Q: How does a binder cover a patch of greasy methionines, alanines and other nonpolar residues while also accommodating the positively charged arginine and lysines beside it? That is the problem at this site on an HPr domain-containing protein from Pseudomonadota.

The target sequence is: MDKTKQSSTKIIRESVEIANRKGLHARAAAQFVKEASKFKANIHVQCRDRRVPATSIMGLMMLTAGLGTVIQIEATGLEALEAIQSLKNLVLNKFSEE

The starting minibinder, 65 residues long, is: NNSNMSPEERKEREKEKELISKEMTKYANRVKKLKRKQKGGKYDKLIKRYMKKVEELVIELLRDQ

The predicted pose of the binder on its target:
Amino acid sequence: MDKTKQSSTKIIRESVEIANRKGLHARAAAQFVKEASKFKANIHVQCRDRRVPATSIMGLMMLTAGLGTVIQIEATGLEALEAIQSLKNLVLNKFSEE
Amino acid sequence: NNSNMSPEERKEREKEKELISKEMTKYANRVKKLKRKQKGGKYDKLIKRYMKKVEELVIELLRDQ
């Protein structure tokens, strides 16, 4: 039962390690926000003691998530699982940079 | 959108985005320092000014999508 309806009310949380040299800098943060906006989901990013919405490029930059930093992506809503998978792939693919 | 730009236009736009990104990082770093050092909101007006500059740069960074 819950597996078939998990995307609308359940919080999906997954961790991913920053893999690009510049980390979650301005262009990477902009790509993250752009990708997140494609999904019907409410998305936040947690790093250390800060949690920011994935709608805020400045918020993401202020996380200071450099190479090797682990971030937690949290999503709720209809497409929460799809959003998490897409955003993890974006991070693991180094935001299409070095 | 990106499919309408020539290869040369795309290269120039990428250079522009890199410059915008560096400027955004400069202001973001200034805000981080001020927030860490300030007591009682001493730098709140300056922080707001820098954050507004970043907001303007975000618009330009994203203008072609």

A: It uses two helices. The binder's Glu14 and Glu18 form salt bridges with the target's Arg27, while mostly nonpolar side chains meet the target's Ile57, Met58, Met61 and Met62. All structures and binding outcomes here are computed rather than measured. Each mutant is made from, and compared with, the incumbent, meaning the best binder so far.

Q: Is predicted binding preserved in the R30L mutant?

A: Yes, essentially preserved. Binder position 30, in the first helix, has no steady contact with the target as either arginine or leucine, which probably explains why removing the charge matters so little. The starting design remains the incumbent.

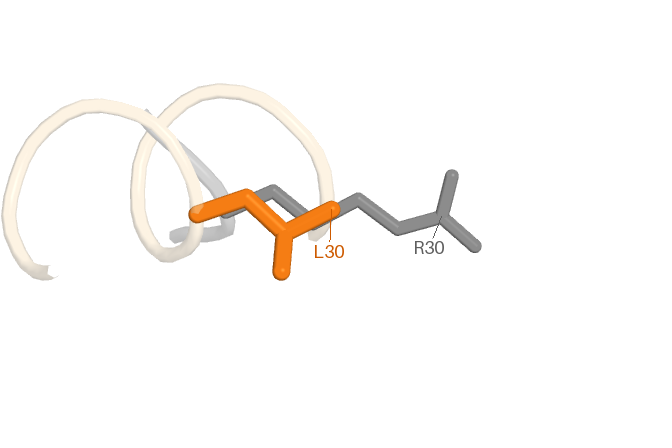
R30L is shown with no target residue near enough to draw; in close-ups the old side chain is gray, the new one orange and target residues blue. Each close-up shows one of several predicted models, with close polar atoms joined by dashes; some don't hold up in repeat predictions, and the text doesn't count them.

Q: How does L61V stack up against the incumbent?

A: Behind it in predicted binding. The binder's Leu61, in the second helix, rests against the target's Arg27. Valine is shorter and may not reach that far, but the mutant has no reliably modelled placement on the target, so this is an inference.

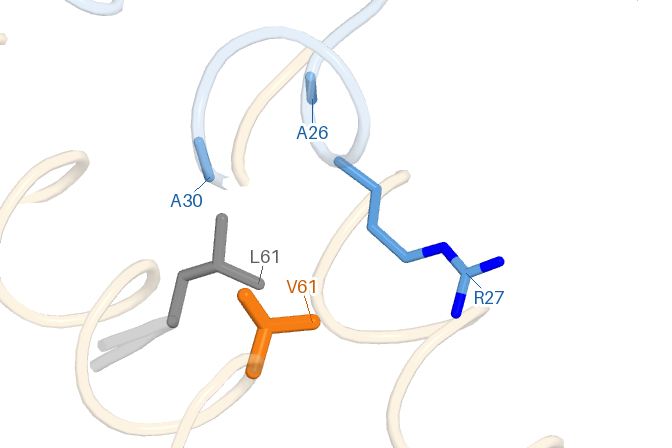
L61V is shown with the target's Ala26, Arg27 and Ala30.

Q: Is a mutant with K17D, E18Q, K32F and V54Y expected to keep, gain or lose binding?

A: Likely to lose it. In the incumbent, Lys17 lies against target Arg27, and Glu18 pairs with target Lys22 and Arg27. Binder Lys32 touches target Met62 and hydrogen-bonds to Thr64, while binder Val54 meets target Met58. Lost salt bridges or crowding by the new rings could hurt, but the complex is too uncertain to single out a cause.

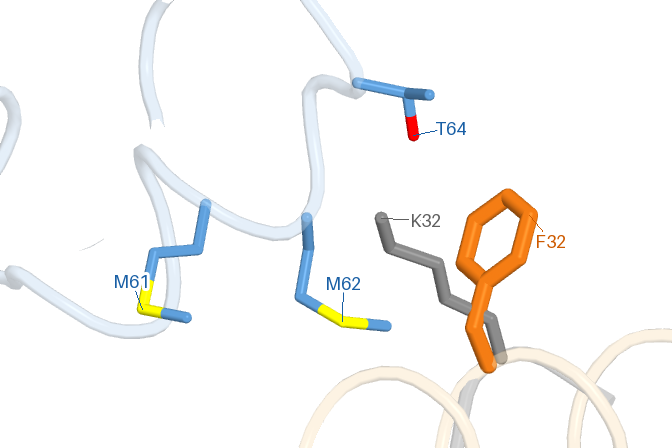
K32F, with the mutant laid onto the earlier design's pose, is shown with the target's Met61, Met62 and Thr64.

Q: How would you categorise K17P with L61M: affinity-enhancing, affinity-reducing or affinity-neutral?

A: Strongly affinity-reducing, by prediction. Both original binder residues lean on the target's Arg27, and no dependable arrangement emerges for their replacements. Proline lacks the backbone hydrogen that a helix uses for bonding, so it may disrupt the first helix, though its effect cannot be separated from the methionine's.

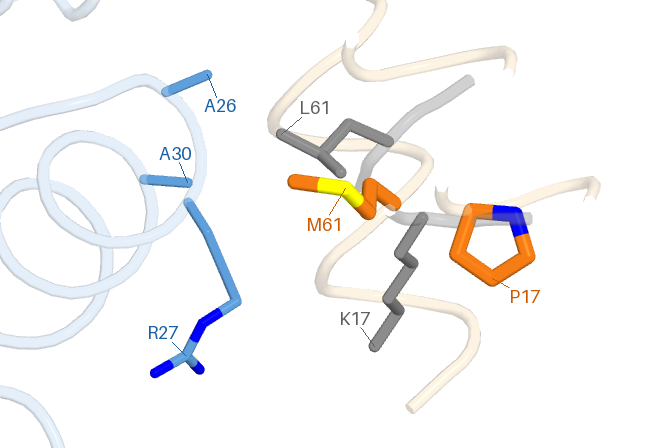
L61M and K17P are shown with the target's Ala26, Arg27 and Ala30.

Q: Does binding hold up with V54L and L61D?

A: No, it is predicted to fall sharply. These second-helix positions originally contact the target's Met58 and Arg27 respectively, and their new contacts are unclear. Aspartate might seem a natural partner for arginine, but arginine also has a hydrocarbon stem that leucine can cover. Losing that cover may contribute, as may the extra bulk at binder position 54.

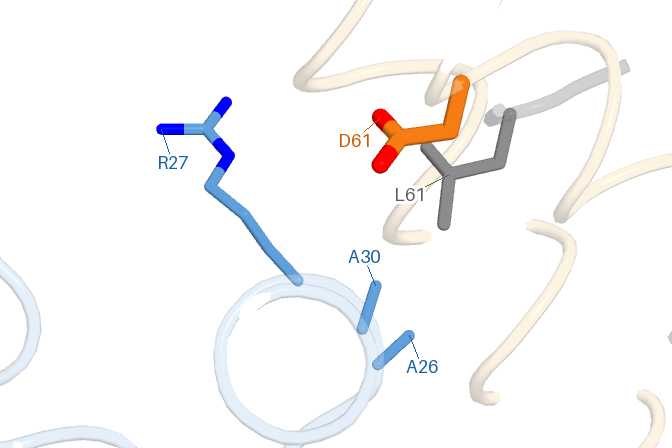
L61D is shown with the target's Ala26, Arg27 and Ala30.

Q: Where does the mutant with E14D and M24I stand against the incumbent?

A: Behind it on modelled binding. In the binder's first helix, Glu14 pairs with target Arg27, and Met24 reaches target Ala26 and Met61. Aspartate shortens the acidic arm, and isoleucine replaces a flexible chain with a branched one. Either could spoil the fit, but there is no trustworthy pose to show how.

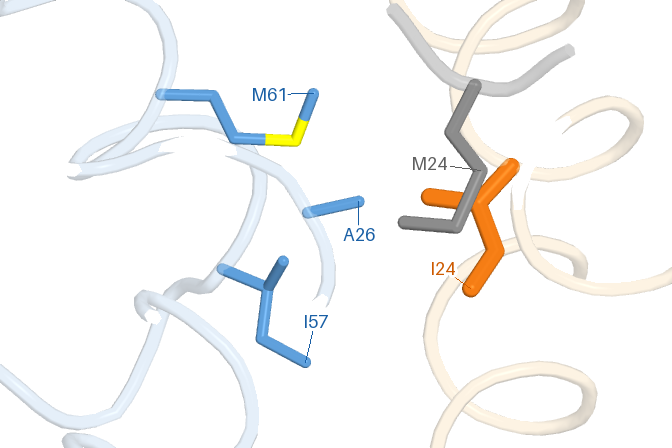
M24I is shown with the target's Ala26, Ile57 and Met61.

Q: Should L62M keep, gain or lose binding?

A: It is expected to keep it. Leu62, in the binder's second helix, only grazes the target's Ala30, whereas methionine settles against both Ala30 and Lys34. The added contact brings no clear advantage, and the change is not carried forward.

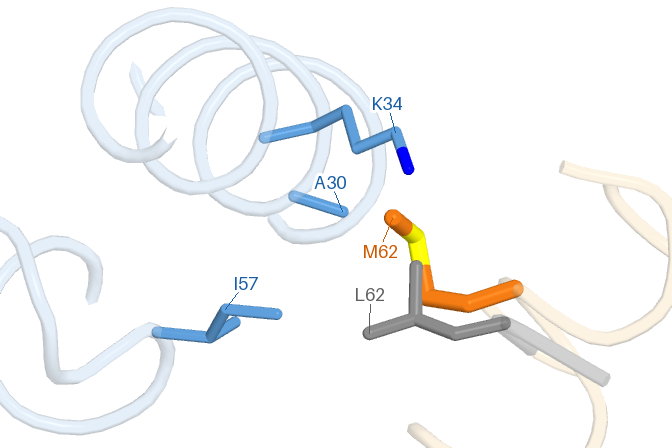
L62M is shown with the target's Ala30, Lys34 and Ile57.

Q: Is M24V affinity-enhancing, reducing or neutral?

A: Affinity-reducing in the prediction. Binder Met24 spans the target's Ala26 and Met61, and with valine the binder cannot be placed confidently. Valine, like the isoleucine in the earlier pair, branches near the backbone, which suggests that this position benefits from methionine's reach and flexibility.

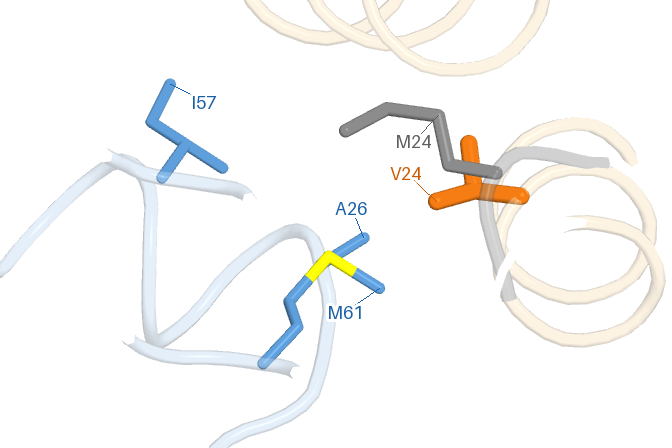
M24V is shown with the target's Ala26, Ile57 and Met61.

Q: Is binding preserved with E14W, K17Y, E18D and V58I together?

A: No, predicted binding is greatly reduced. The first three changes rework the binder's contacts with target Arg27, removing one acid, shortening another and adding two rings. The fourth alters the second-helix valine that touches target Ile57. The resulting complex is uncertain, and no single change can be blamed.

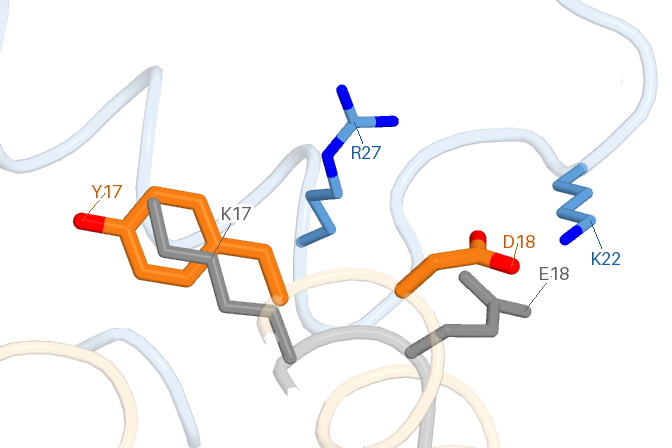
E18D and K17Y are shown with the target's Lys22 and Arg27.

Q: How does L62A compare with the incumbent?

A: It falls behind in computed binding. Binder Leu62 merely brushes target Ala30, yet the alanine mutant has no convincing docked position. That light contact does not explain the loss, although methionine's acceptability here suggests that side-chain size matters.

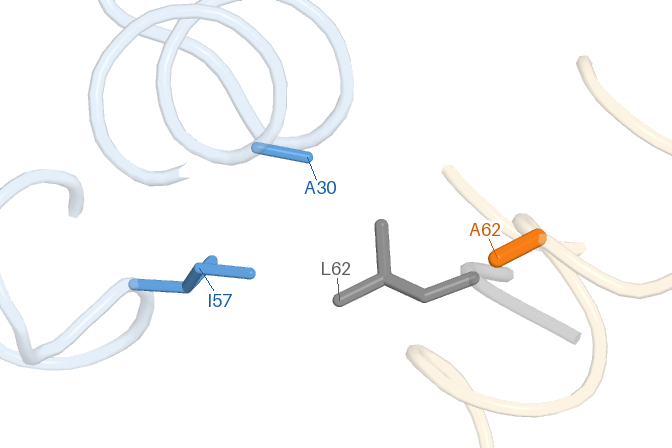
L62A is shown with the target's Ala30 and Ile57.

Q: Would K17E with E18D be expected to keep, gain or lose binding?

A: Likely to lose it. Binder Lys17 sits near the like charge of target Arg27, so an acid looks attractive on paper. However, the lysine also packs against that arginine, and shortening binder Glu18 could strain its salt bridges to target Lys22 and Arg27. With the new geometry unresolved, both explanations are tentative.

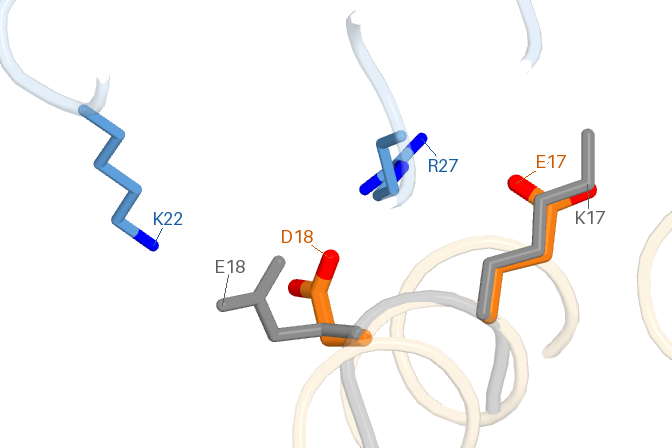
E18D and K17E, with the mutant laid onto the earlier design's pose, are shown with the target's Lys22 and Arg27.

Q: Which category fits V58I alone: enhancing, reducing or neutral?

A: Predicted to be affinity-reducing. Binder Val58 sits against target Ile57, and adding a single carbon leaves the binding arrangement in doubt. Isoleucine's particular shape may fit poorly, and being greasier is apparently not enough.

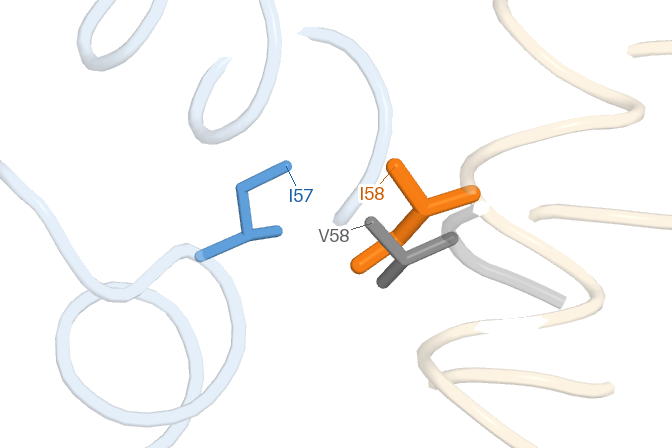
V58I is shown with the target's Ile57.

Q: Is binding preserved in the mutant with S21A and K32R?

A: Preserved and improved, according to the prediction. Both changes are in the first helix. Binder Ala21 touches target Arg27 as serine does, while binder Arg32 keeps the contact with target Met62 but loses lysine's hydrogen bond to Thr64. These contacts do not explain the gain. Alanine's preference for helices may help, but neither change is tested alone. This mutant becomes the incumbent.

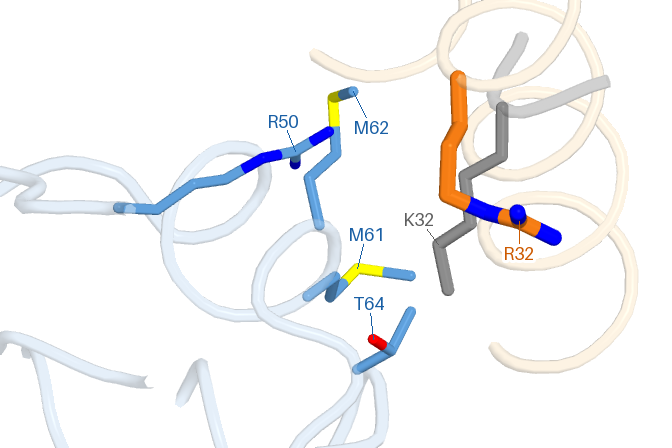
K32R is shown with the target's Arg50, Met61, Met62 and Thr64.

Q: How does M51E stack up against that incumbent?

A: Far ahead in predicted binding. In the incumbent, second-helix Met51 only skims target Met58, whereas glutamate packs against it, presumably through its hydrocarbon portion. Elsewhere, binder Gln65 gains a hydrogen bond to target Gln31, and binder Ala28 loses contact with target Met58. The binder may be settling differently, though this hardly accounts for so large a gain. M51E is carried forward.

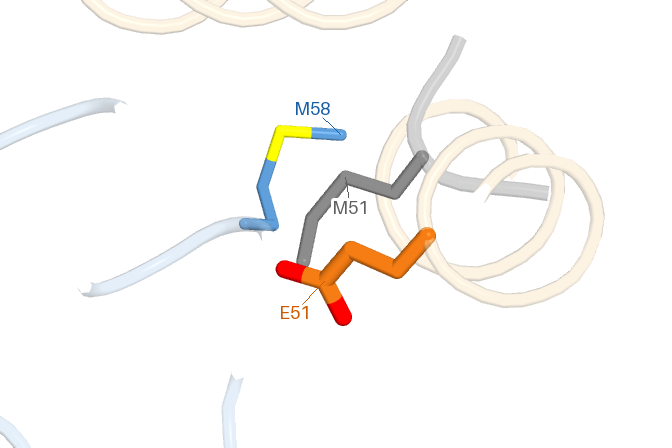
M51E is shown with the target's Met58.

Q: Are S3A, M5W, V58F and Q65D together expected to keep, gain or lose binding?

A: Likely to gain it. Where binder Val58 meets only target Ile57, phenylalanine also covers Ala30 and Val33. Its flat ring may suit that nonpolar surface in a way isoleucine does not. At the binder's tip, Asp65 trades the hydrogen bond to target Gln31 for a salt bridge with Lys34. Binder loop positions 3 and 5 make no steady target contact before or after.

Binder Met24 also picks up target Ile57, binder Ala28 regains target Met58, and binder Leu62 leaves target Ala30. The credit belongs to the set, and all four changes enter the incumbent.

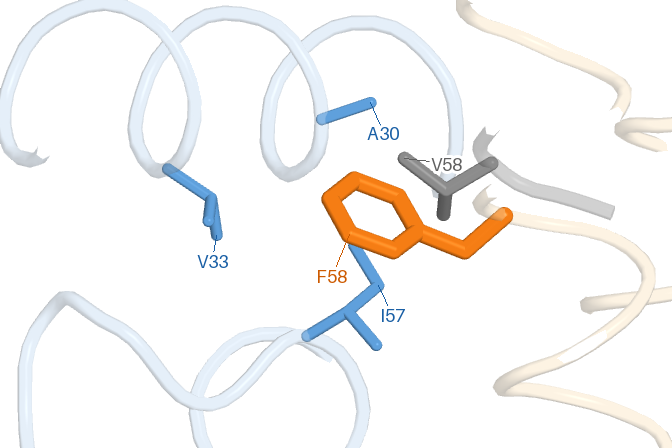
V58F is shown with the target's Ala30, Val33 and Ile57.

Q: How would you classify K17Y alone: enhancing, reducing or neutral?

A: Affinity-reducing, as modelled. Tyrosine still lies against target Arg27 and removes the close approach of two positive charges, so the contacts offer no clear reason for the loss. The binder keeps Lys17.

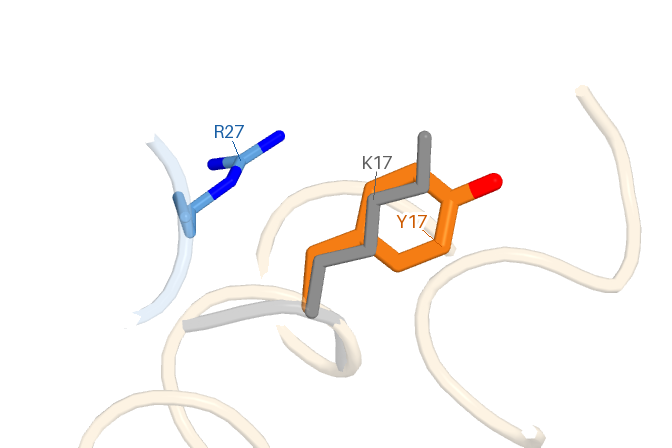
K17Y is shown with the target's Arg27.

Q: Is binding preserved with L61Y and L62F?

A: No, it is predicted to drop. Binder Tyr61 hydrogen-bonds to target Arg27 in place of leucine's packing, and binder Phe62 adds target Ala30 to the existing Lys34 contact. The binder's Ala28, Val54 and Phe58 gain contacts with the target's Met61, Ile57 and Lys34 respectively. However, target Arg27 loses its salt bridge with binder Glu14 and its contact with binder Lys17, which may outweigh those additions. Neither change is kept.

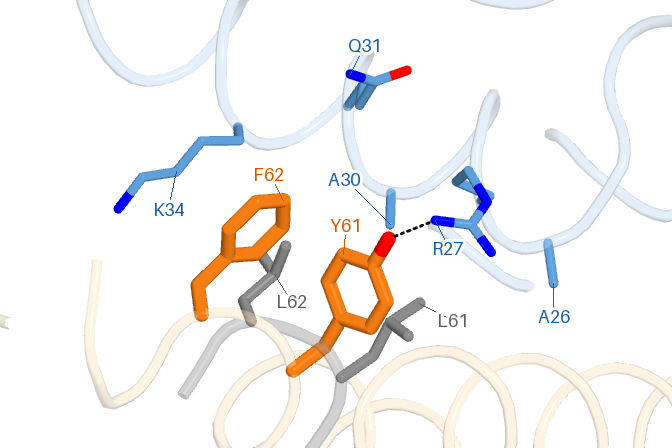
L62F and L61Y are shown with the target's Ala26, Arg27, Ala30, Gln31 and Lys34.

Q: Which design is best overall?

A: The one carrying S3A, M5W, S21A, K32R, M51E, V58F and Q65D. Its predicted binding is far better than the starting design's, and its interface is modelled with confidence.

Its sequence is: NNANWSPEERKEREKEKELIAKEMTKYANRVRKLKRKQKGGKYDKLIKRYEKKVEELFIELLRDD

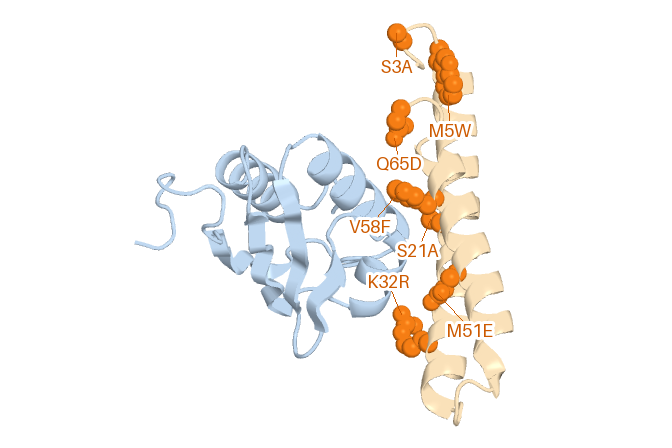
The whole final complex is shown with the target pale blue, the binder pale orange and side chains that differ from the start as orange spheres.

Q: What does this target want from a binder?

A: The predictions favor nonpolar cover for the greasy patch, with acids placed to meet the charges beside it. Around target Arg27, that means a salt bridge from binder Glu14 and packing from binder Lys17, Ala21 and Leu61. At target Lys34, it means an acid at binder position 65 and a sizeable nonpolar side chain at 62.

Over the patch, they favor the binder's long, flexible Met24 against target Ala26, Ile57 and Met61, and its aromatic Phe58 against target Ala30, Val33 and Ile57. The binder's Ala28, Val31, Arg32, Glu51 and Val54 cover target Met58 and Met62 between them. Of the retained changes, only M51E is shown to help on its own.

They disfavor valine at binder positions 24 and 61, isoleucine at 58, alanine at 62 and tyrosine at 17. Combinations that put proline in the first helix, shorten the acids facing target Arg27 or replace binder Leu61 also fare worse, even when they add contacts elsewhere.